# Tuning a nanobody against an SCP2 domain-containing protein

The starting design is a nanobody that sets its three binding loops (CDR1, CDR2 and CDR3) and part of its framework against a largely helical face of an SCP2 domain-containing protein from Alcaligenaceae. All structures and binding effects here are computed predictions, with no experimental measurements behind them.

Target, possibly one domain of the protein: MIDIQESLAQLPERFNKKLYFVQHAKRLNTRFLLVSGDASYRIQILEGKVAAVQTGPFIMGEWDFCIRADEDTWQIFWSPAPPPGYHDVMALSKARRMSIQGNIYPFMSNLLYFKELLSTVRHPGATK

Starting nanobody: QVQLQESGGGVVGPGGSLRLACAFSGRIDSNYILAWFRQTPGEERDFVAAINWSGSRISYGDFVEGRFTITRDNAKNTVNLQMNFLKPEDTADYYCAAVHQDPGFGLDFYWGQGTQVTVSS

Computed backbone of the complex, before any changes:
């Protein structure tokens, strides 16, 4: 089990040093929600860098898309060795365990970027 | 049920051009985005280009750098990828996709079988 809020708050430090992904996404500017059960987190990306991570709820906030799942799904996805079908956001979406809602163009156009961003949340030992 | 078939892959020298085509069959409507992805052995599929149903929104992966153009041919029920100034790193299997977003659910990707593009150095 990970502390989702704490782990997401570490994204600017942990993800922005992955220069390959940052440099290849300099045209990417978006805000999205990550929703874990009743908790929500807004992640802002400016020129390929994670610029802010804010904890919900959001009443008047803006975002382009959200990635929604219950907490149990996120915990399995972020475990060190997720079972087949839980390691990949596309497999989870197809299985209806995760939904991607809203303006999906930033996500679809930068699929490998977002896969790496989300994988960066996984336990520090697992990402190394 | 959406079905997709790619064609137009082949072998070309650096700086060369190829035109890929993807033929669609089945029920495709305005809720679908038409896309190309590519995959090299041992890697995951990477985004190349997308065009919405109306043609009003087009998107490219950053590595494209203006070299590829996605177009839709309504008369032939195809989506095409014109690839110019090809480089050895463009060598990959190219996959056509139809991307459907279900309201309140998830994304559905319908894939073709792929067409190989080889750029010899």
């Amino acid at each position: 089990m990970i502390d989702i809020q704490e782990s997401l708050a570490q994204l600017p430090e942990r993800f922005n040093k992955k220069l390959y992904f940052v440099q290849h996404a300099k045209r990417l500017n978006t805000r999205f929600l990550l929703v874990s059960g009743d908790a929500s987190y807004r992640i802002q990306i400016l020129e390929g860098k994670v610029a802010a991570v804010q904890t919900g709820p959001f009443i008047m906030g803006e975002w382009d898309f959200c990635i929604r799942a219950d907490e149990d799904t996120w915990q399995i996805f972020w475990s060190p060795a997720p079972p087949p079908g839980y390691h990949d956001v596309m497999a989870l979406s197809k299985a209806r365990r995760m939904s991607i809602q809203g303006n999906i163009y930033p996500f679809m156009s930068n699929l490998l970027y977002f896969k790496e961003l989300l994988s960066t949340v996984r336990h520090p030992g697992a990402t190394k | 049920q959406v079905q997709l078939q790619e064609s137009g892959g082949g072998v070309v020298g650096p700086g060369g051009s190829l035109r890929l085509a993807c033929a669609f069959s089945g029920r495709i409507d305005s809720n679908y985005i038409l896309a190309w992805f590519r995959q090299t052995p041992g890697e995951e599929r990477d985004f190349v280009a997308a065009i919405n149903w109306s043609g009003s929104r087009i998107s490219y992966g950053d590595f494209v750098e203006g070299r590829f153009t996605i177009t839709r041919d309504n008369a032939k029920n195809t989506v095409n990828l014109q690839m110019n100034f090809l480089k050895p790193e463009d060598t990959a299997d190219y996959y056509c996709a139809a991307v459907h977003q279900d309201p309140g659910f998830g994304l559905d990707f319908y894939w073709g079988q792929g067409t190989q593009v080889t750029v010899s150095s």

Numbering runs sequentially along each chain, without an antibody scheme. The binder's Ile33, Phe47, Val99, Leu107 and Phe109 cover a greasy patch that includes the target's Met90, Ile104 and Met108. Nearby, binder Asp102 and Asp108 form salt bridges with target Arg96.

Each variant mutates the baseline, the best nanobody so far, and is compared with it.

## Glutamine 101 to asparagine, leucine 107 to methionine

Problem: What do these CDR3 mutations do?

Solution: Predicted affinity increases greatly, and both are kept. The shorter Asn101 still hydrogen bonds to the backbone of target Gly102 and rests on Ile104. Met107 inherits leucine's contacts with target Met90, Ser93, Ile100, Ile104 and Phe107, and adds a backbone-to-backbone hydrogen bond with Ile100. Flexible methionine may let the loop settle closer, though either mutation could be responsible.

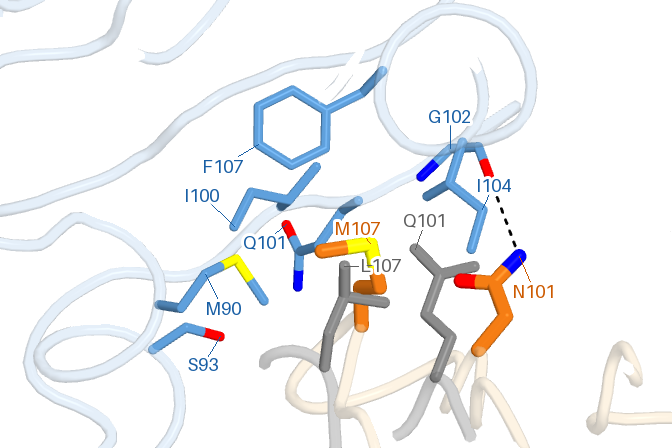
Mutations to Asn101 and Met107 near target Met90, Ile100, Gly102 and Ile104, with old side chains gray, new ones orange and target residues blue. Dashes in these pictures mark polar contacts in a single prediction; some don't hold up in repeat predictions, and the text doesn't count them.

## Asparagine 31 to arginine, glycine 104 to threonine, aspartate 108 to leucine

Problem: How does changing CDR1 and CDR3 together fare?

Solution: Computed binding goes up, and all three join the baseline. Position 31 makes no lasting contact either way, and Thr104 retains glycine's backbone hydrogen bond to target Gln101. Leu108 gives up aspartate's salt bridges to target Lys94 and Arg96 and only grazes Ser93. The contacts leave the gain unexplained, but those bridges appear dispensable.

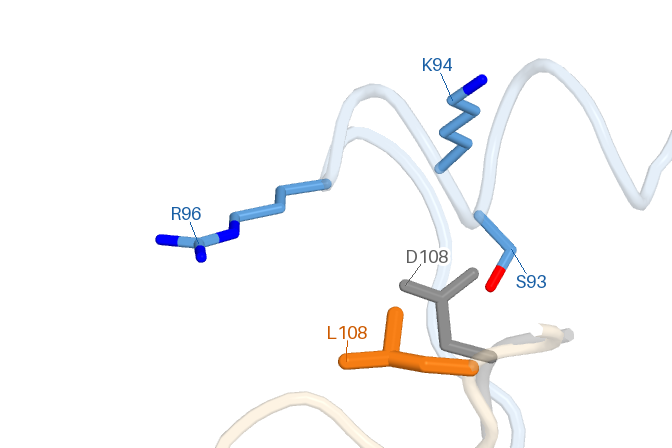
The mutation to Leu108, with target Ser93, Lys94 and Arg96.

## Arginine 57 to lysine, serine 59 to proline, threonine 104 to valine

Problem: What follows from two CDR2 mutations and one in CDR3?

Solution: The variant is predicted to destabilize the complex and is dropped. Positions 57 and 59 both lose touch with target Tyr105, although binder Ile58 now leans on it. Val104 preserves the backbone bond to target Gln101, so the cost may lie in CDR2.

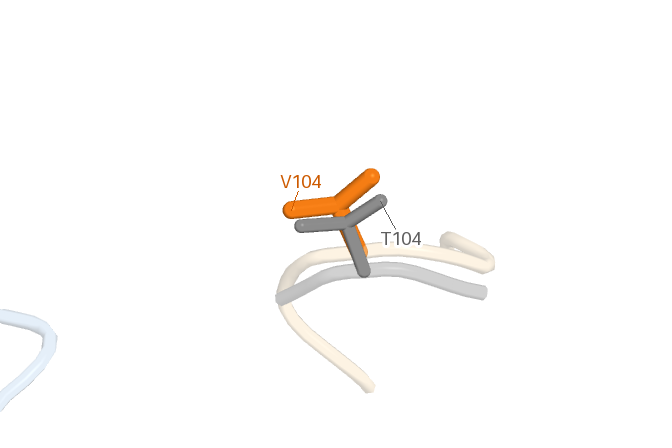
The mutation to Val104, with no target residue close enough to draw.

## Glycine 106 to proline, leucine 108 to phenylalanine, phenylalanine 109 to tyrosine

Problem: How do new rings suit CDR3?

Solution: By the model, this variant is far less likely to bind, and it has no reliable placement. The baseline's Gly106 skims target Ile100 and Gln101, Leu108 grazes Ser93, and Phe109 rests on Met90. Proline may constrain the backbone, or tyrosine's hydroxyl may suit the greasy surroundings poorly.

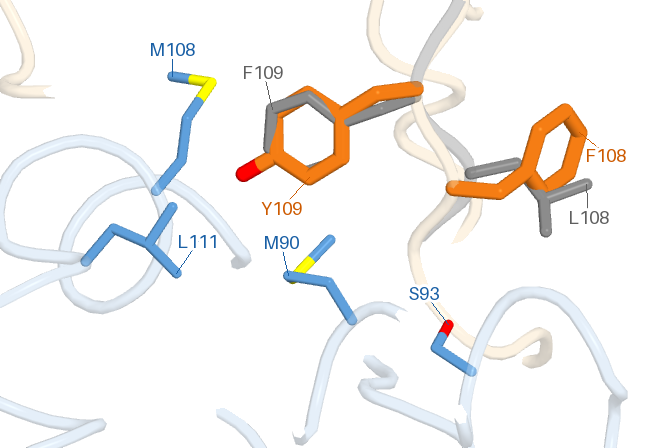
Mutations to Phe108 and Tyr109, overlaid on the baseline pose near target Met90 and Ser93.

## Arginine 57 to glutamate, valine 99 to methionine, phenylalanine 109 to methionine

Problem: What about a CDR2 charge reversal with two CDR3 methionines?

Solution: Computed binding drops sharply, leaving no trustworthy pose. The original residues lie against target Tyr105, Met108 and Met90, respectively. Methionine is hydrophobic too, but may not reproduce the shapes of valine and phenylalanine.

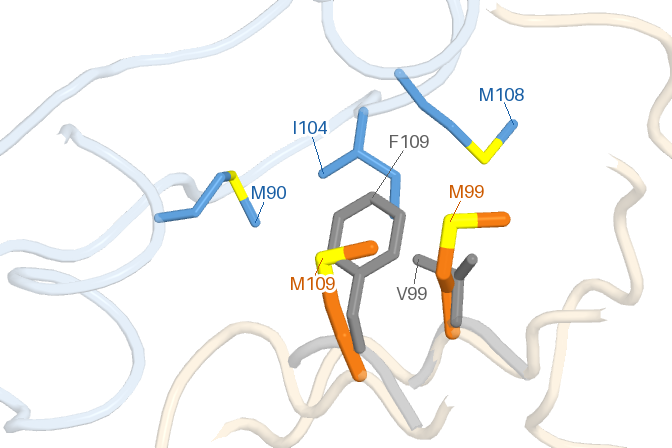
Mutations to Met99 and Met109, overlaid on the baseline pose near target Met90 and Met108.

## Phenylalanine 105 to tryptophan, methionine 107 to valine

Problem: What if one CDR3 side chain grows and another shrinks?

Solution: Predicted affinity decreases steeply. Trp105 still lies on target Arg96. Val107 keeps its backbone bonds but no longer reaches target Met90 or Phe107, suggesting an underfilled pocket. Binder Asn101 also leaves target Ile104, while binder Ala50 meets target Met108.

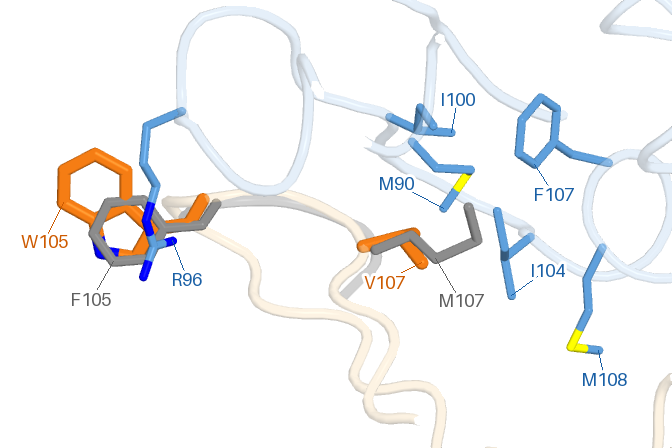
Mutations to Trp105 and Val107, with target Met90, Arg96 and Phe107.

## Arginine 57 to phenylalanine, asparagine 101 to tyrosine

Problem: How do aromatics fare in CDR2 and CDR3?

Solution: The pair is computed to be highly unfavorable, and the pose becomes uncertain. Arg57 normally lies on target Tyr105, while compact Asn101 bonds to the Gly102 backbone beside Ile104. Tyrosine may be too large to do the same.

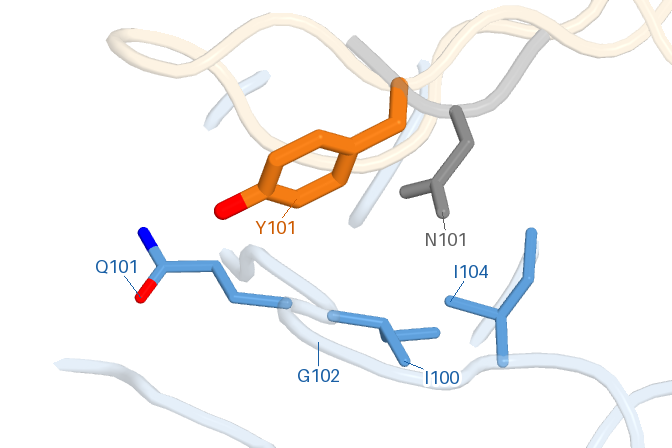
The mutation to Tyr101, with target Gly102 and Ile104.

## Asparagine 52 to glycine, arginine 57 to lysine, serine 59 to asparagine

Problem: What does reworking CDR2 alone do?

Solution: Predicted affinity is essentially unchanged, so the baseline stays. Gly52 loses a faint contact with target Tyr105. Lys57 packs against that ring and adds a backbone hydrogen bond, while Asn59 moves into fuller contact with it and bonds to target Ser109. Extra hydrogen bonds need not pay, perhaps because they replace bonds to water.

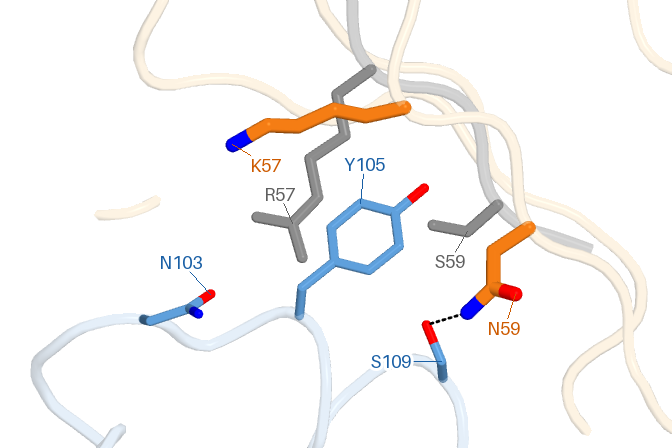
Mutations to Lys57 and Asn59, with target Tyr105 and Ser109.

## Threonine 104 to leucine, glycine 106 to glutamate

Problem: What comes of larger side chains in mid-CDR3?

Solution: They are predicted to destabilize the complex severely, and no dependable pose emerges. The baseline's Thr104 and Gly106 run along the target strand at Gln101, where added bulk or charge may disturb close backbone contact.

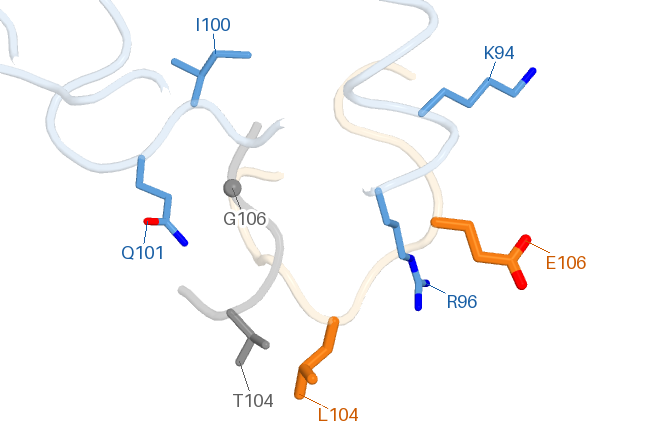
Mutations to Leu104 and Glu106, overlaid on the baseline pose near target Ile100 and Gln101.

## Valine 99 to isoleucine, phenylalanine 105 to tyrosine, phenylalanine 109 to arginine

Problem: How does CDR3 take two conservative swaps and a charge?

Solution: Computed binding falls a long way, without a convincing placement. The original residues cover target Met108, Arg96 and Met90, respectively. Charged arginine beside greasy Met90 is a plausible culprit, though not an isolated one.

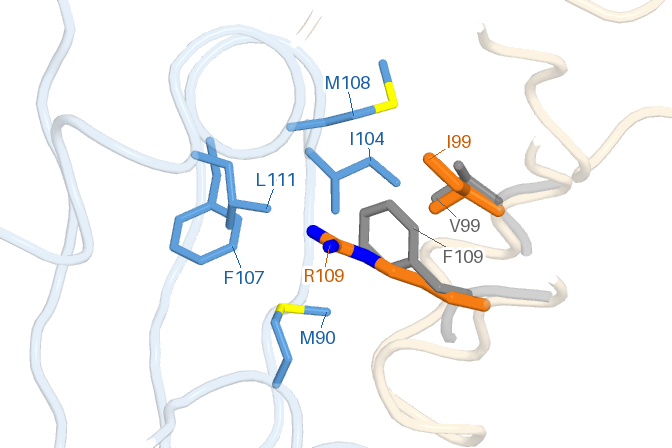
Mutations to Ile99 and Arg109, overlaid on the baseline pose near target Met90 and Met108.

## Isoleucine 33 to valine, phenylalanine 105 to tryptophan, glycine 106 to alanine

Problem: What if CDR1 shrinks while CDR3 grows?

Solution: The model finds binding much less likely and cannot settle on a pose. Ile33 spans target Ile104, Tyr105 and Met108, which valine may not manage. The larger CDR3 residues could also crowd target Arg96 and Ile100.

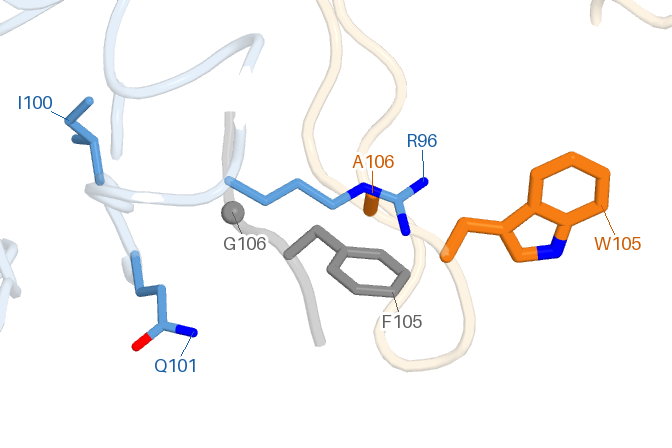
Mutations to Trp105 and Ala106, overlaid on the baseline pose near target Arg96 and Ile100.

## Serine 59 to tryptophan, phenylalanine 105 to glutamine, methionine 107 to glycine

Problem: What if hydrophobic bulk moves from CDR3 to CDR2?

Solution: The exchange is computed to be very unfavorable, with the pose left unresolved. It removes the ring on target Arg96 and the side chain reaching Met90 and Phe107. Tryptophan, where serine only brushed target Tyr105, apparently cannot compensate.

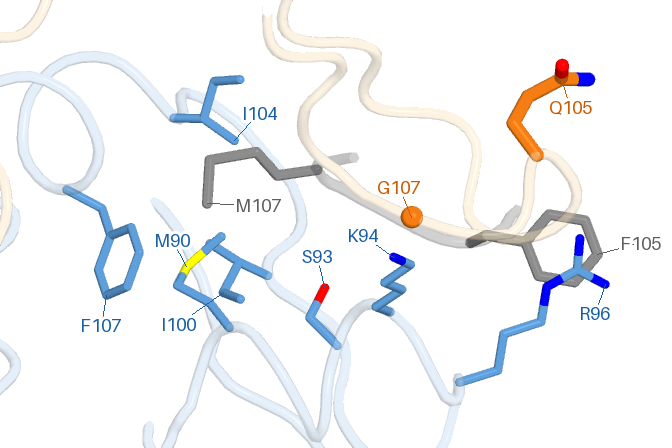
Mutations to Gln105 and Gly107, overlaid on the baseline pose near target Met90, Arg96 and Phe107.

## Isoleucine 33 to leucine, asparagine 52 to isoleucine

Problem: What do these CDR1 and CDR2 swaps do?

Solution: Predicted affinity decreases drastically, and no pose is credible. Both original residues touch target Tyr105, Asn52 only lightly. Leucine's different branching, or a greasy group replacing asparagine's amide, may spoil the fit.

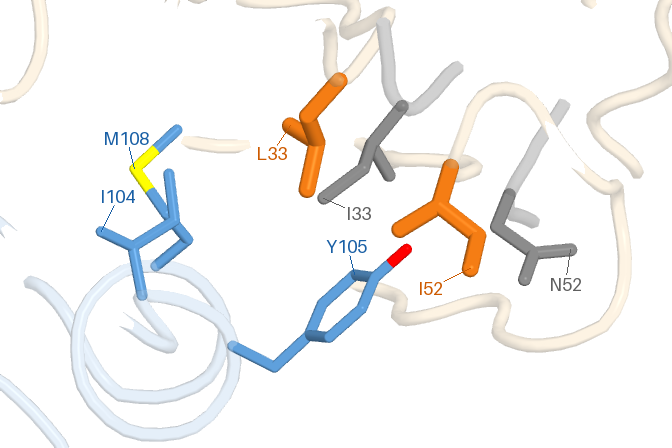
Mutations to Leu33 and Ile52, with target Ile104, Tyr105 and Met108.

## Leucine 34 to methionine, histidine 100 to leucine, leucine 108 to glutamine

Problem: How does this mix of CDR1 and CDR3 mutations fare?

Solution: It is predicted to stabilize the complex and becomes the baseline. Positions 34 and 100 have no persistent target contact before or after. Gln108 still grazes target Ser93 and now brushes Lys94, a polar edge that may suit an amide. Binder Ala50 also gains contact with target Met108, so the benefit could be indirect.

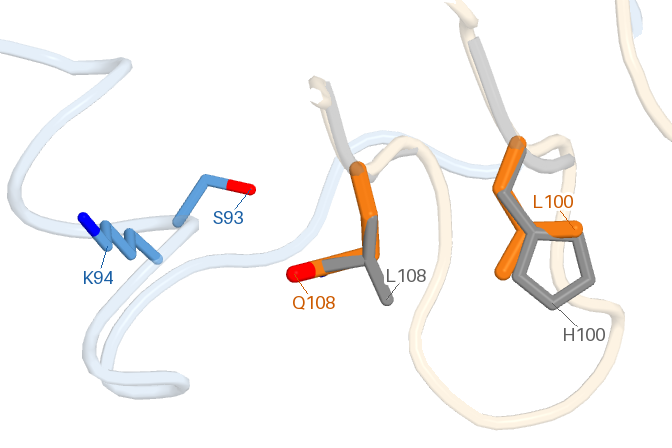
Mutations to Leu100 and Gln108, with target Ser93 and Lys94.

## Asparagine 101 to methionine, threonine 104 to glutamine, phenylalanine 105 to serine

Problem: What happens when polarity is rearranged along CDR3?

Solution: Binding becomes far less likely by the model, which offers no firm pose. Methionine lacks the amide suited to target Gly102, and serine cannot cover Arg96 as a ring does. Gln104 might also shift the backbone bond to target Gln101.

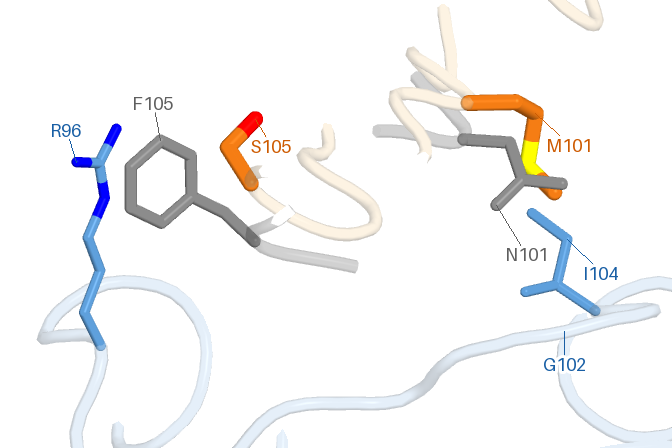
Mutations to Met101 and Ser105, overlaid on the baseline pose near target Arg96 and Gly102.

## Arginine 57 to threonine, valine 99 to isoleucine

Problem: What if CDR2 loses a charge and CDR3 gains a carbon?

Solution: Computed binding goes down heavily. Yet position 57 still packs against target Tyr105, and position 99 against Met108, so the contacts do not explain the loss.

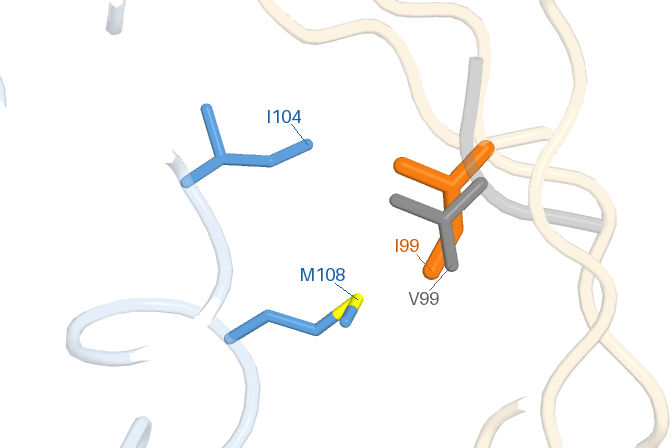
The mutation to Ile99, with target Ile104 and Met108.

## Arginine 57 to tryptophan, phenylalanine 105 to leucine

Problem: What if CDR2 gains a ring and CDR3 loses one?

Solution: Predicted affinity decreases. Leu105 stays on target Arg96, and Trp57 reaches beyond Tyr105 to Met108. However, binder Phe47 and Ala50 lose that methionine, and binder Ile33 loses target Ile104. Tryptophan may displace more packing than it supplies.

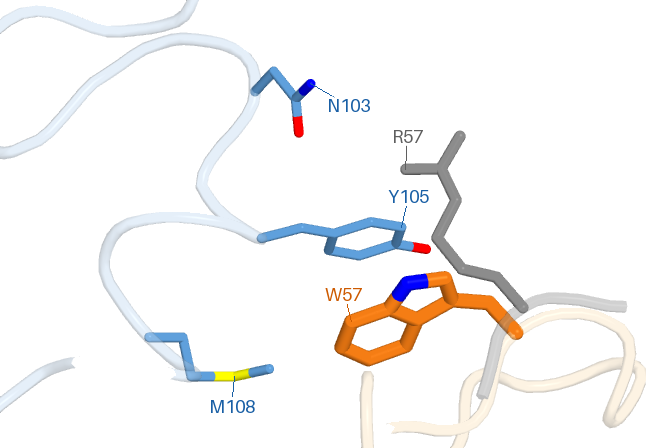
The mutation to Trp57, with target Tyr105 and Met108.

## Proline 103 to asparagine, glycine 106 to serine

Problem: How do small polar residues suit CDR3?

Solution: The pair is predicted to destabilize the complex strongly. Ser106 touches target Ser99 and hydrogen bonds to the Ile100 backbone, but Asn103 loses proline's light contact with Gln101. Binder Thr104 and Phe105 also release target Gln101 and Arg96, suggesting a reshaped loop.

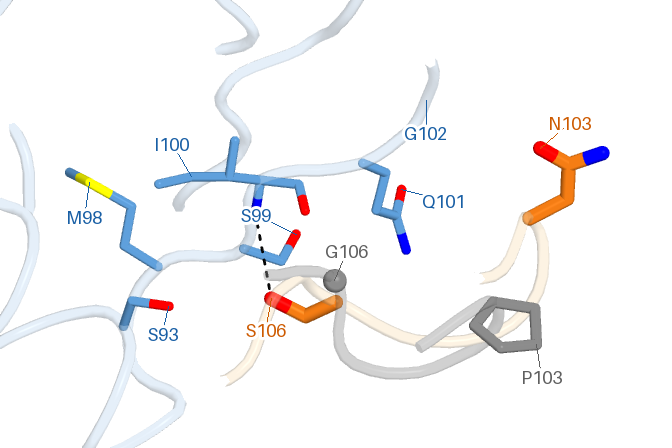
Mutations to Asn103 and Ser106, with target Ser99, Ile100 and Gln101.

## The final design

The best design carries Arg31, Met34, Leu100, Asn101, Thr104, Met107 and Gln108. Its predicted affinity is far above the starting design's, and its interface is modelled with confidence.

Final nanobody: QVQLQESGGGVVGPGGSLRLACAFSGRIDSRYIMAWFRQTPGEERDFVAAINWSGSRISYGDFVEGRFTITRDNAKNTVNLQMNFLKPEDTADYYCAAVLNDPTFGMQFYWGQGTQVTVSS

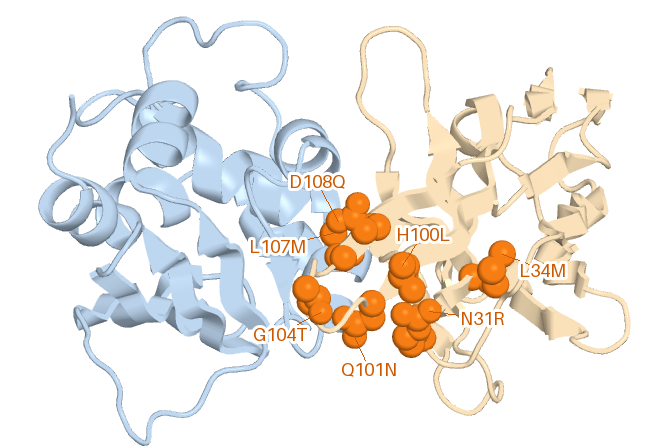
The final complex, with the target pale blue, the binder pale orange and mutated side chains as orange spheres.

## What this target wants

Mutations always came in groups, so preferences at single positions are inferences.

The predictions favor closely fitted hydrophobic side chains over the target's Met90, Ile104, Phe107 and Met108: binder Ile33, Val99, Phe109 and a long, flexible Met107. Framework Phe37 and Phe47 extend that surface, and binder Glu44 pairs with target Lys115.

They also favor a CDR3 that follows the backbone of target Ile100 to Gly102, with a compact amide at binder position 101 and Phe105 on target Arg96. Binder position 108 needs no salt bridge, and a long, positive arginine or lysine at 57 can suit target Tyr105.

By the model, it is best to avoid shortening Met107, enlarging Val99, or replacing Ile33, Phe109 or Gly106. New contacts are a poor bargain when they come at the expense of established packing.